# Fitting an antibody to a basic, helical surface of Cas2

A surface crowded with lysine and arginine poses a chemical problem. These side chains are flexible and well hydrated, and a partner that covers them must compensate for the water it displaces while also fitting the acidic and nonpolar groups between them. Such a site, mostly helical, was offered by the CRISPR-associated endoribonuclease Cas2 from an unclassified member of the Spirochaetota. The binder was an antibody Fv.

Target sequence: MNTWLILYDIRNNKRLRRIAKLMERYGVRVQKSVFEIMCSEKTLEKIRYKSKAILEEEDSLIIIRLCAKCWQKKIQHGVKTDGIGEYKQYIVL

Starting design: VH: EVKLVESGGGLVKPGGSLKLSCAASGFDLSKFDMSWVRQTPEKRLEWVATIFARGRDTYSLDSVKGRFTFFRDNARNTLYLQMSSLRSEDTAMYFCSRLNGPYSMHYWGQGTLVTVSS VL: DVLMTQTPLSLPVGLGDQASISCRSSQSLLGFGGDDALEWYLQKPGQSPKLLIYKASNRASGVPDRFSGSGSGTDFTLKISRVEAEDLGVYYCFQAYDPPPTFGGGTKLEIK

The two are predicted to dock like this:
């Protein structure tokens, strides 16, 4: 089990909705186009596979493995989101 | 006309290696996602890998990871499958296919037979 | 992995009869866009597989209208309204919605 940060920039509204729905099934939205996902490497491969079926040449998707210490030390301003480690850990779509 | 022709199959002992080719014509191989699918002697179909056009990335069956390597040669418009550490359960007819969209395999080659036997 | 179960395994029919083939998946194939990601392939004797149906009910180009697909979620059916000799072979259902992509075990359509 690892925590992943997934960021995307999707240039088409239909594809944007499809990517967002995909990410919501697996994790928690922390920003408009940023998700925190706690899953195994095998599950991440599935997410990557499904994402590639949606993405086009002009789209961007970035996946970063998070270390627990680094994530605990994040600095937030504005609207607070809870992230996976609190409220959403047991809700998997 | 879209056409795919597999070659390179043969008889090999367990632990051996083979290199399969999928020669494409009638389209630019570099623009399409491609798949390898194999058919066992029992006539079961098994997806082996998808080779994505963008990102030059692959997704493959867990049982072949580390043993099968997939390449594109855009200059020759040919897809390759390098197999190593072959096992008896790898015995199958190997097809390549061109995907139209993310999943649908609209064009298939005729297949090339791989037999792994001692 | 998604298990695809086809029934029957063998289906003998008379020419001109209706044929019906069932495919059941171990997980829902209903995609986020509302389409079921279920496909049907036919492999005629001595040939490679060919796509018949995509998104559960859409006929691929060149497929006769006697072929129809139906169902949603986990239960899918392929029907042939009037079987012709050219329809003989093995029918496979297929999903690539949840990787790894998986096929059903096949249904052999043959003349009685």
């Amino acid at each position: 089990m690892n925590t992943w940060l997934i960021l995307y920039d999707i240039r088409n509204n239909k594809r944007l909705r499809r990517i967002a729905k995909l990410m919501e099934r697996y994790g928690v939205r922390v920003q408009k186009s940023v998700f925190e996902i706690m899953c195994s490497e095998k599950t991440l491969e599935k997410i990557r596979y499904k994402s590639k079926a949606i993405l086009e040449e002009e789209d961007s998707l970035i996946i970063i493995r998070l270390c627990a210490k680094c994530w605990q030390k994040k600095i937030q301003h504005g609207v607070k989101t809870d992230g996976i480690g609190e409220y959403k850990q047991y809700i998997v779509l | 006309e879209v056409k795919l022709v597999e070659s390179g199959g043969g008889l090999v002992k367990p632990g051996g290696s083979l290199k399969l080719s999928c020669a494409a014509s009638g389209f630019d191989l570099s623009k399409f996602d491609m798949s390898w699918v194999r058919q066992t002697p029992e006539k079961r179909l098994e997806w082996v890998a998808t080779i994505f056009a963008r990102g030059r990335d692959t997704y493959s069956l867990d049982s072949v990871k580390g043993r099968f390597t997939f390449f594109r040669d855009n200059a020759r418009n040919t897809l390759y499958l390098q197999m190593s550490s072959l096992r008896s359960e790898d015995t199958a007819m190997y097809f390549c296919s061109r995907l139209n969209g993310p999943y649908s395999m609209h064009y298939w080659g005729q297949g090339t037979l791989v037999t792994v036997s001692s | 992995d998604v298990l695809m179960t086809q029934t029957p395994l063998s289906l003998p029919v008379g020419l001109g009869d209706q044929a019906s083939i069932s495919c059941r998946s171990s997980q829902s194939l209903l995609g986020f866009g509302g389409d079921d990601a279920l496909e049907w392939y036919l492999q005629k004797p001595g040939q490679s597989p060919k796509l018949l149906i995509y998104k559960a009910s859409n006929r691929a180009s060149g497929v006769p209208d006697r072929f129809s697909g139906s169902g949603s979620g986990t239960d899918f059916t392929l029907k042939i309204s009037r079987v012709e000799a050219e329809d003989l072979g093995v029918y496979y259902c297929f999903q690539a919605y949840d990787p790894p992509p998986t096929f059903g075990g096949g249904t052999k359509l043959e003349i009685k």

All structures and effects on binding described here were computed, not measured. Antibody residues carry the prefix VH or VL and are numbered sequentially along each chain; residues without a prefix belong to Cas2. Each candidate was compared with the parent sequence, meaning the best design at that point.

## The central helix and its flank

In the starting model, CDR-H2, CDR-H3 and CDR-L3 gathered around the Cas2 helical stretch from Lys42 to Ile54. CDR-L1 lay on a flanking patch formed by Lys21, Leu22 and Arg25.

The first candidate combined VH Phe52Lys, VL Phe32Tyr and VL Tyr97Asp and was predicted to be deleterious. In the parent sequence, VH Phe52 rested against Tyr49 and Lys52, VL Phe32 covered the flanking patch, and VL Tyr97 grazed Arg25 and Lys50. The edited antibody could not be placed reliably, so its contacts were unknown. A lysine facing Lys52 may have been repelled, but no single edit could be blamed. The starting design was retained.

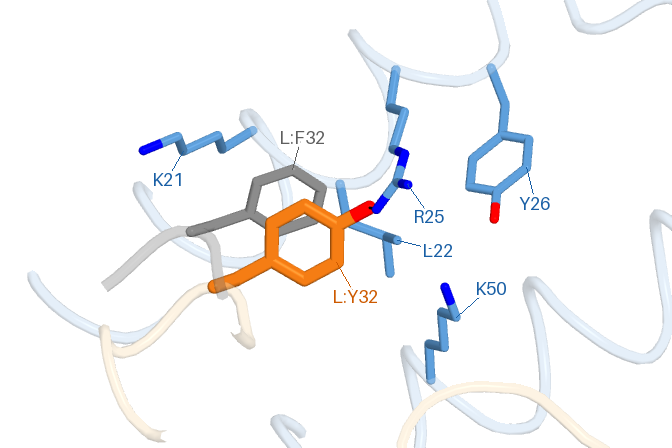
VL Phe32Tyr is shown with the old side chain in gray, the new one in orange, and Cas2 residues, including Lys21, Leu22 and Arg25, in blue. The close-ups each come from a single predicted structure, whose polar contacts are dashed; some don't hold up in repeat predictions, and the text doesn't count them.

VL Pro99Ile, in CDR-L3, was predicted to be strongly beneficial. The proline had lain against Lys46, Tyr49 and Lys50, whereas the isoleucine contacted Glu45, Lys46 and Tyr49 and made a backbone hydrogen bond to Lys46. Proline lacks an amide hydrogen and restricts the main chain, so its replacement plausibly allowed that bond while preserving a nonpolar contact.

The heavy chain adjusted too. VH Arg54 gained a salt bridge to Glu57, VH Tyr59 reached Arg48, and VH Tyr103 hydrogen-bonded to the Tyr49 backbone, although VH Phe52 lost contact with Tyr49. This candidate became the parent sequence.

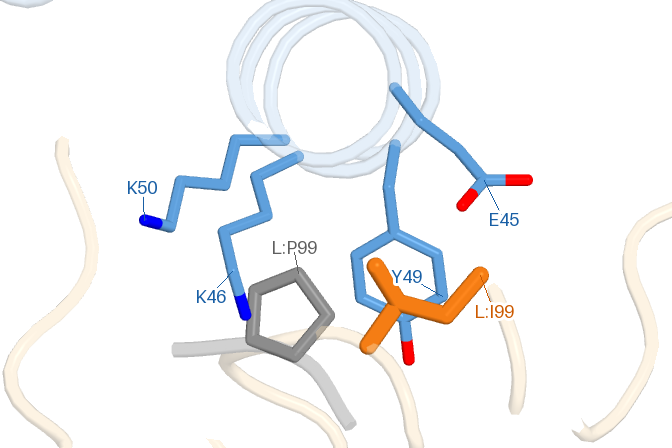
VL Pro99Ile is shown beside Cas2 Glu45, Lys46, Tyr49 and Lys50.

In the same loop, VL Ala96Val with VL Tyr97Asp gave a neutral prediction. VL residue 96 kept its backbone hydrogen bond to Tyr49. VL Tyr97, which by now hydrogen-bonded to Arg25 and leaned on Lys50, gave way to an aspartate with a salt bridge and a backbone hydrogen bond to Lys50. Meanwhile VL Asp98 lost its close fit against Lys46 and Lys50. Gains and losses may have cancelled, and neither edit was kept.

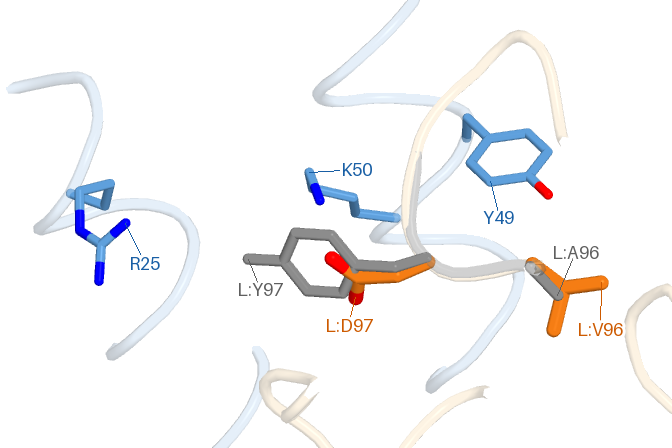
VL Ala96Val and VL Tyr97Asp appear with Cas2 Arg25, Tyr49 and Lys50.

For VH Tyr59Arg, VL Phe32Trp and VL Ile99Asp together, the predicted effect was strongly deleterious. VH Tyr59 had spanned Glu45, Arg48, Tyr49 and Lys52, VL Ile99 had occupied the same helix, and VL Phe32 had covered the flank. No dependable model of the new complex emerged. Substituting charges for the side chains around Tyr49 may have been costly, although the bulkier tryptophan could also have contributed. The candidate was discarded.

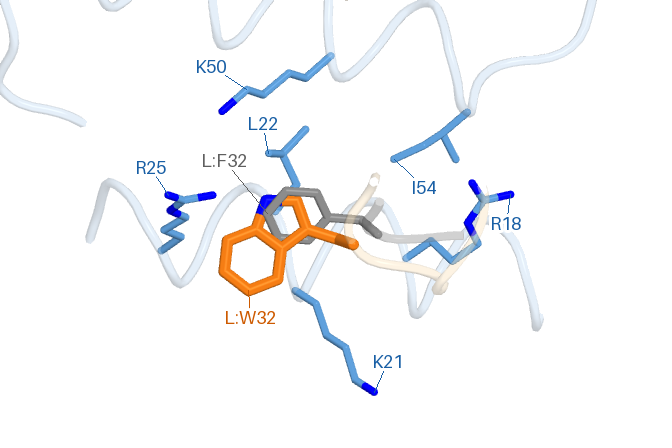
VL Phe32Trp is drawn among Cas2 residues including Lys21, Leu22 and Arg25.

The CDR-L1 pair VL Phe32Tyr and VL Gly33Val was predicted to be deleterious and was dropped. The tyrosine preserved the ring's contacts with Lys21, Leu22 and Arg25. The valine touched Arg18 but lacked the backbone hydrogen bond that glycine had made to it, and VH Arg54 lost its salt bridge to Glu57. Glycine permits backbone angles that valine disfavors, which suggested a cause without excluding an effect of the tyrosine.

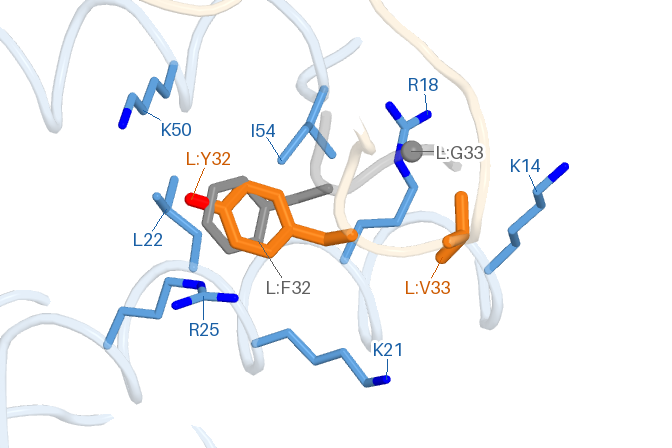
VL Phe32Tyr and VL Gly33Val are shown near Cas2 Arg18, Lys21, Leu22 and Arg25.

Combining VH Gly55Asp with VL Ala96Thr was predicted to be beneficial, and both edits entered the parent sequence. The glycine had made no lasting contact, whereas the aspartate formed a salt bridge with Lys52, a partner of VH Asp57 as well. The threonine maintained the backbone hydrogen bond to Tyr49. Improved charge pairing was the more visible explanation, but neither edit was tested alone.

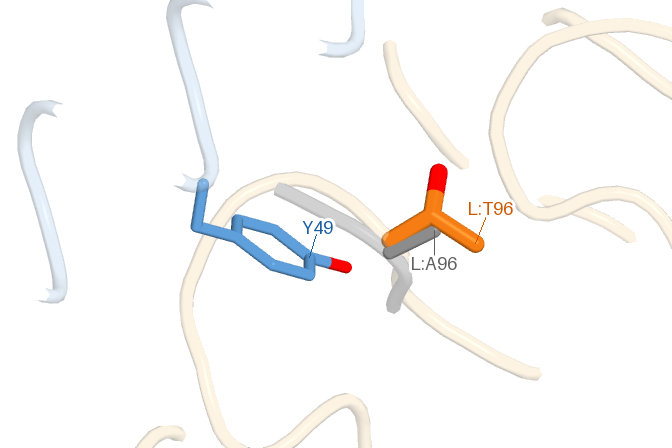
VL Ala96Thr is shown next to Cas2 Tyr49.

## The basic side chains around Arg25, Lys50 and Lys52

VL Tyr97Phe was predicted to be neutral and was not adopted. Removing the hydroxyl eliminated the hydrogen bond to Arg25, while the ring stayed against Lys50 and VL Phe32 gained contact with Arg18. That hydrogen bond therefore appeared dispensable.

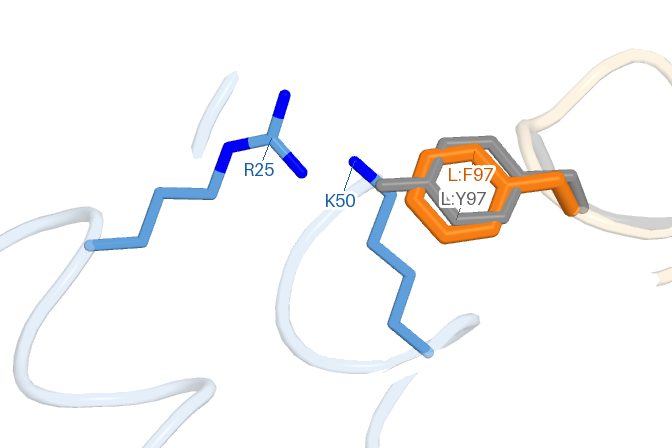
VL Tyr97Phe is drawn with Cas2 Arg25 and Lys50.

With VL Phe32Glu, the prediction was also neutral, leaving the parent sequence unchanged. The phenylalanine had covered Lys21, Leu22 and Arg25; the glutamate lay along Arg18, Lys21 and Leu22 and formed a salt bridge with Arg25. An ion pair on a fairly long side chain could apparently stand in for the aromatic contact.

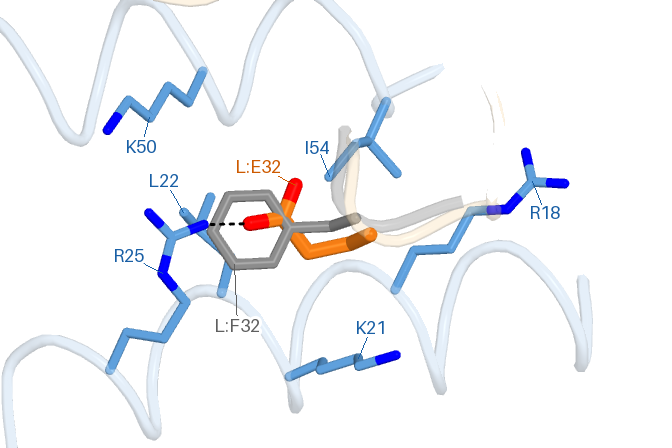
VL Phe32Glu appears beside Cas2 Arg18, Lys21, Leu22 and Arg25.

VL Tyr97Arg had a deleterious predicted effect and was rejected. Where tyrosine had hydrogen-bonded to Arg25 and rested on Lys50, arginine brought a positive charge close to both. VL Asp98 also lost its close fit against Lys46 and Lys50. Because that same loss had occurred in an earlier neutral candidate, repulsion was the likelier cause.

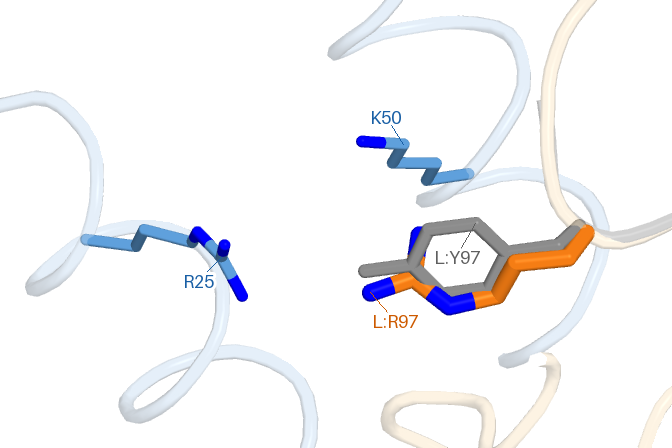
VL Tyr97Arg is shown with Cas2 Arg25 and Lys50.

In CDR-H2, VH Asp57Asn was predicted to be deleterious. The aspartate had formed salt bridges with Arg48 and Lys52 and nestled against the latter, but asparagine managed only a hydrogen bond to Arg48. These side chains are nearly the same size and shape, so the comparison pointed to the value of the negative charge itself. The aspartate stayed.

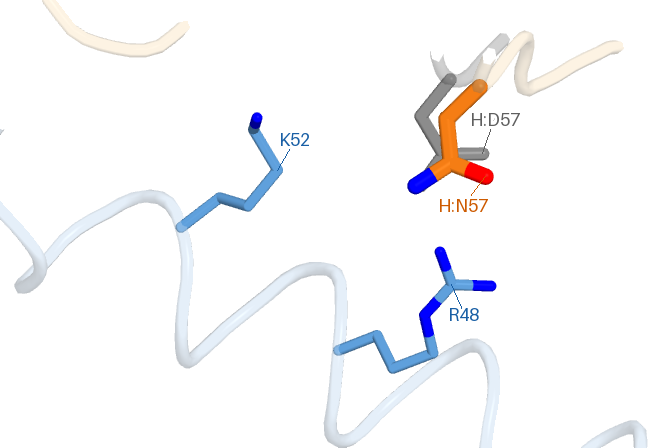
VH Asp57Asn is drawn beside Cas2 Arg48 and Lys52.

## Tyr49, the helix end and the adjoining loop

A candidate carrying VH Pro102Gly, VH Tyr103Thr and VL Phe32Asp was predicted to be strongly deleterious and was set aside. Both CDR-H3 residues had contacted Ala53, and VH Tyr103 had also lain against Tyr49 and hydrogen-bonded to its backbone. Afterward the glycine made no persistent contact and the threonine only brushed Tyr49. VL Asp32 paired with Arg25 and still touched Lys21, but no longer Leu22.

An unfavorable approach of VH Asp62 to Glu45 disappeared, evidently without making up the difference. Loss of the CDR-H3 fit was a plausible cause, though the tolerance for glutamate at VL position 32 did not establish that the shorter aspartate was harmless.

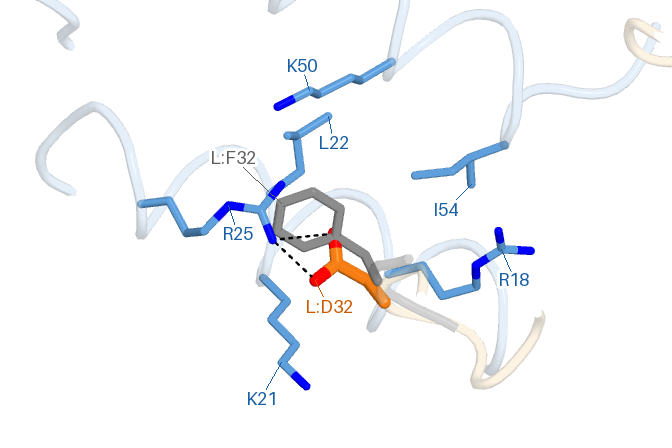
VL Phe32Asp is shown among Cas2 residues including Lys21, Leu22 and Arg25.

The prediction for VH Arg54Lys was neutral. Arginine had rested against Glu57, in the loop beyond the helix, and hydrogen-bonded to its backbone. Lysine kept only the hydrogen bond, suggesting that the additional contact mattered little. The edit was not carried forward.

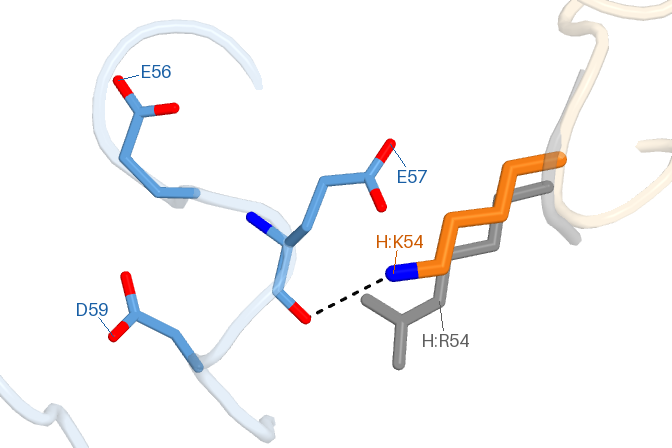
VH Arg54Lys appears with Cas2 Glu56, Glu57 and Asp59.

Together, VH Leu29Ile, VL Gly31Asn and VL Pro101Asn were predicted to be beneficial, and all three joined the parent sequence. VH residue 29 had no stable contact before or after, and VL residue 31 gained only a glancing one with Ala53. VL Asn101 replaced the proline's nonpolar contact with Tyr49 by a hydrogen bond.

Elsewhere, VH Phe52 regained Tyr49, VH Tyr103 added a hydrogen bond to the Ala53 backbone, and VL Phe32 reached Ile54, while VH Tyr59 left Arg48 and VH Pro102 left Ala53. A better fit around Tyr49 may have accounted for the gain, but the credit belonged to the set.

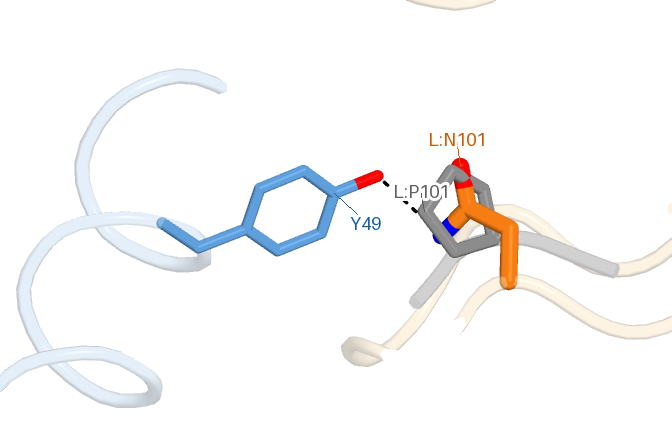
VL Pro101Asn is drawn next to Cas2 Tyr49.

VH Asp55Trp was predicted to be neutral, and the aspartate was retained. The salt bridge to Lys52 was exchanged for contact between the tryptophan and both Lys52 and Leu55. Charge thus seemed optional here, perhaps because a broad ring could compensate by lying along the lysine's hydrocarbon stem.

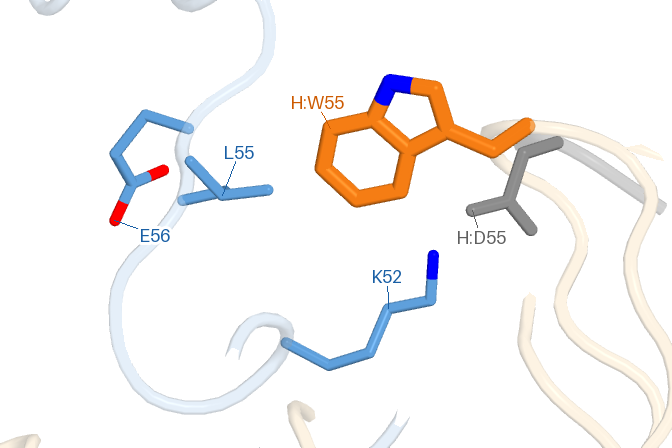
VH Asp55Trp is shown with Cas2 Lys52, Leu55 and Glu56.

Pairing VH Arg54Tyr with VL Tyr97Ile produced a deleterious prediction, and neither was kept. The new tyrosine contacted Glu57, as arginine had. The isoleucine made a backbone hydrogen bond to Lys50 in place of the ring contact, and VL Asp98 lost its snug fit to that lysine. Poorer coverage of Lys50 or the removal of a positive charge near Glu57 could have been responsible.

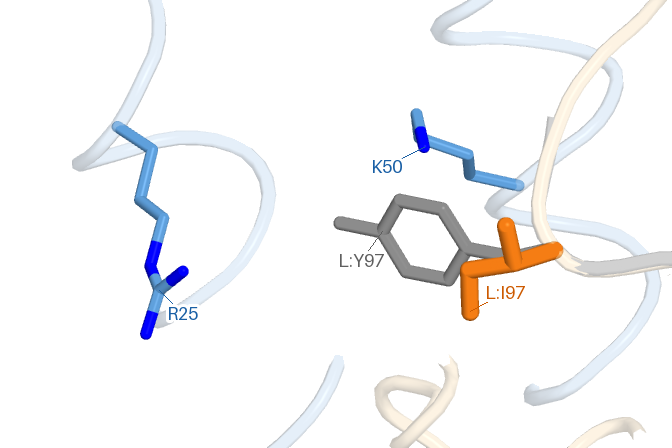
VL Tyr97Ile appears beside Cas2 Arg25 and Lys50.

The combination of VH Asp57Asn, VH Tyr59Phe and VL Tyr97Thr was predicted to be deleterious and was not adopted. Asparagine again reduced the salt bridges with Arg48 and Lys52 to a hydrogen bond with Arg48. VH Phe59 kept Glu45 and Tyr49 but traded Lys52 for Arg48. VL Thr97 merely skimmed Tyr49 and Lys50, and VH Phe52 lost Tyr49. The earlier result for VH Asp57Asn alone made it a likely contributor; the roles of the other edits remained unresolved.

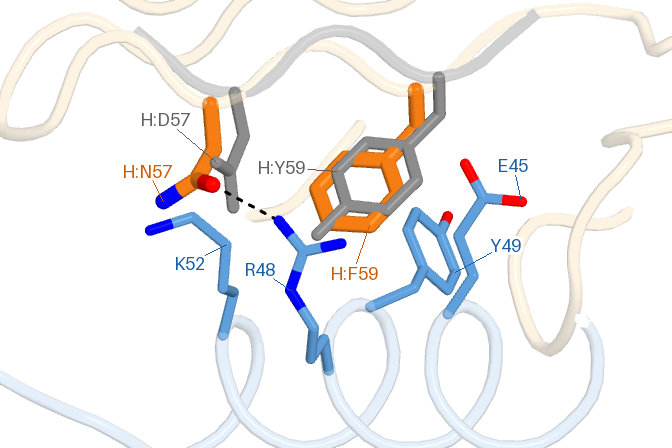
VH Tyr59Phe and VH Asp57Asn are shown with Cas2 Glu45, Arg48, Tyr49 and Lys52.

## The whole interface

The best design carried VH Leu29Ile and VH Gly55Asp together with VL Gly31Asn, VL Ala96Thr, VL Pro99Ile and VL Pro101Asn. Relative to the start, this set was predicted to be strongly beneficial, and the interface was modelled with confidence.

Final design: VH: EVKLVESGGGLVKPGGSLKLSCAASGFDISKFDMSWVRQTPEKRLEWVATIFARDRDTYSLDSVKGRFTFFRDNARNTLYLQMSSLRSEDTAMYFCSRLNGPYSMHYWGQGTLVTVSS VL: DVLMTQTPLSLPVGLGDQASISCRSSQSLLNFGGDDALEWYLQKPGQSPKLLIYKASNRASGVPDRFSGSGSGTDFTLKISRVEAEDLGVYYCFQTYDIPNTFGGGTKLEIK

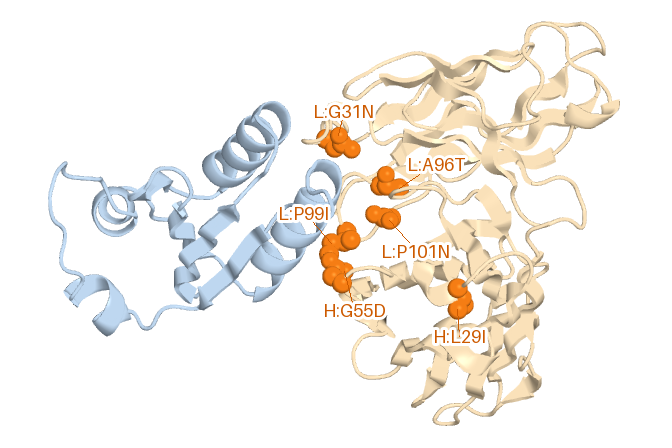
The final complex is shown with Cas2 in pale blue, the antibody in pale orange, and side chains that differ from the start as orange spheres.

The predictions favored a binder that surrounded Tyr49 with uncharged side chains and met the nearby basic residues with carboxylates. VH Phe52, VH Tyr59 and VH Tyr103 supplied aromatic surfaces, and VL Thr96 and VL Asn101 supplied hydrogen bonds. VL Ile99, the clearest single gain, combined a nonpolar side chain with a backbone able to bond to Lys46. Among the acids, VH Asp57 facing Arg48 and Lys52 had the most direct support, while VL Asp98 paired with Lys46 and Lys50 but was never varied.

Other positions allowed a choice: aspartate or tryptophan at VH 55, arginine or lysine at VH 54, phenylalanine or glutamate at VL 32, and tyrosine or phenylalanine at VL 97. The predictions disfavored a positive charge at VL 97 and the neutralization of VH Asp57. With less certainty, because the edits came in groups, they also argued against charges at VH 52, VH 59 and VL 99, smaller side chains at VH 102 and VH 103, and the replacement of VL Gly33.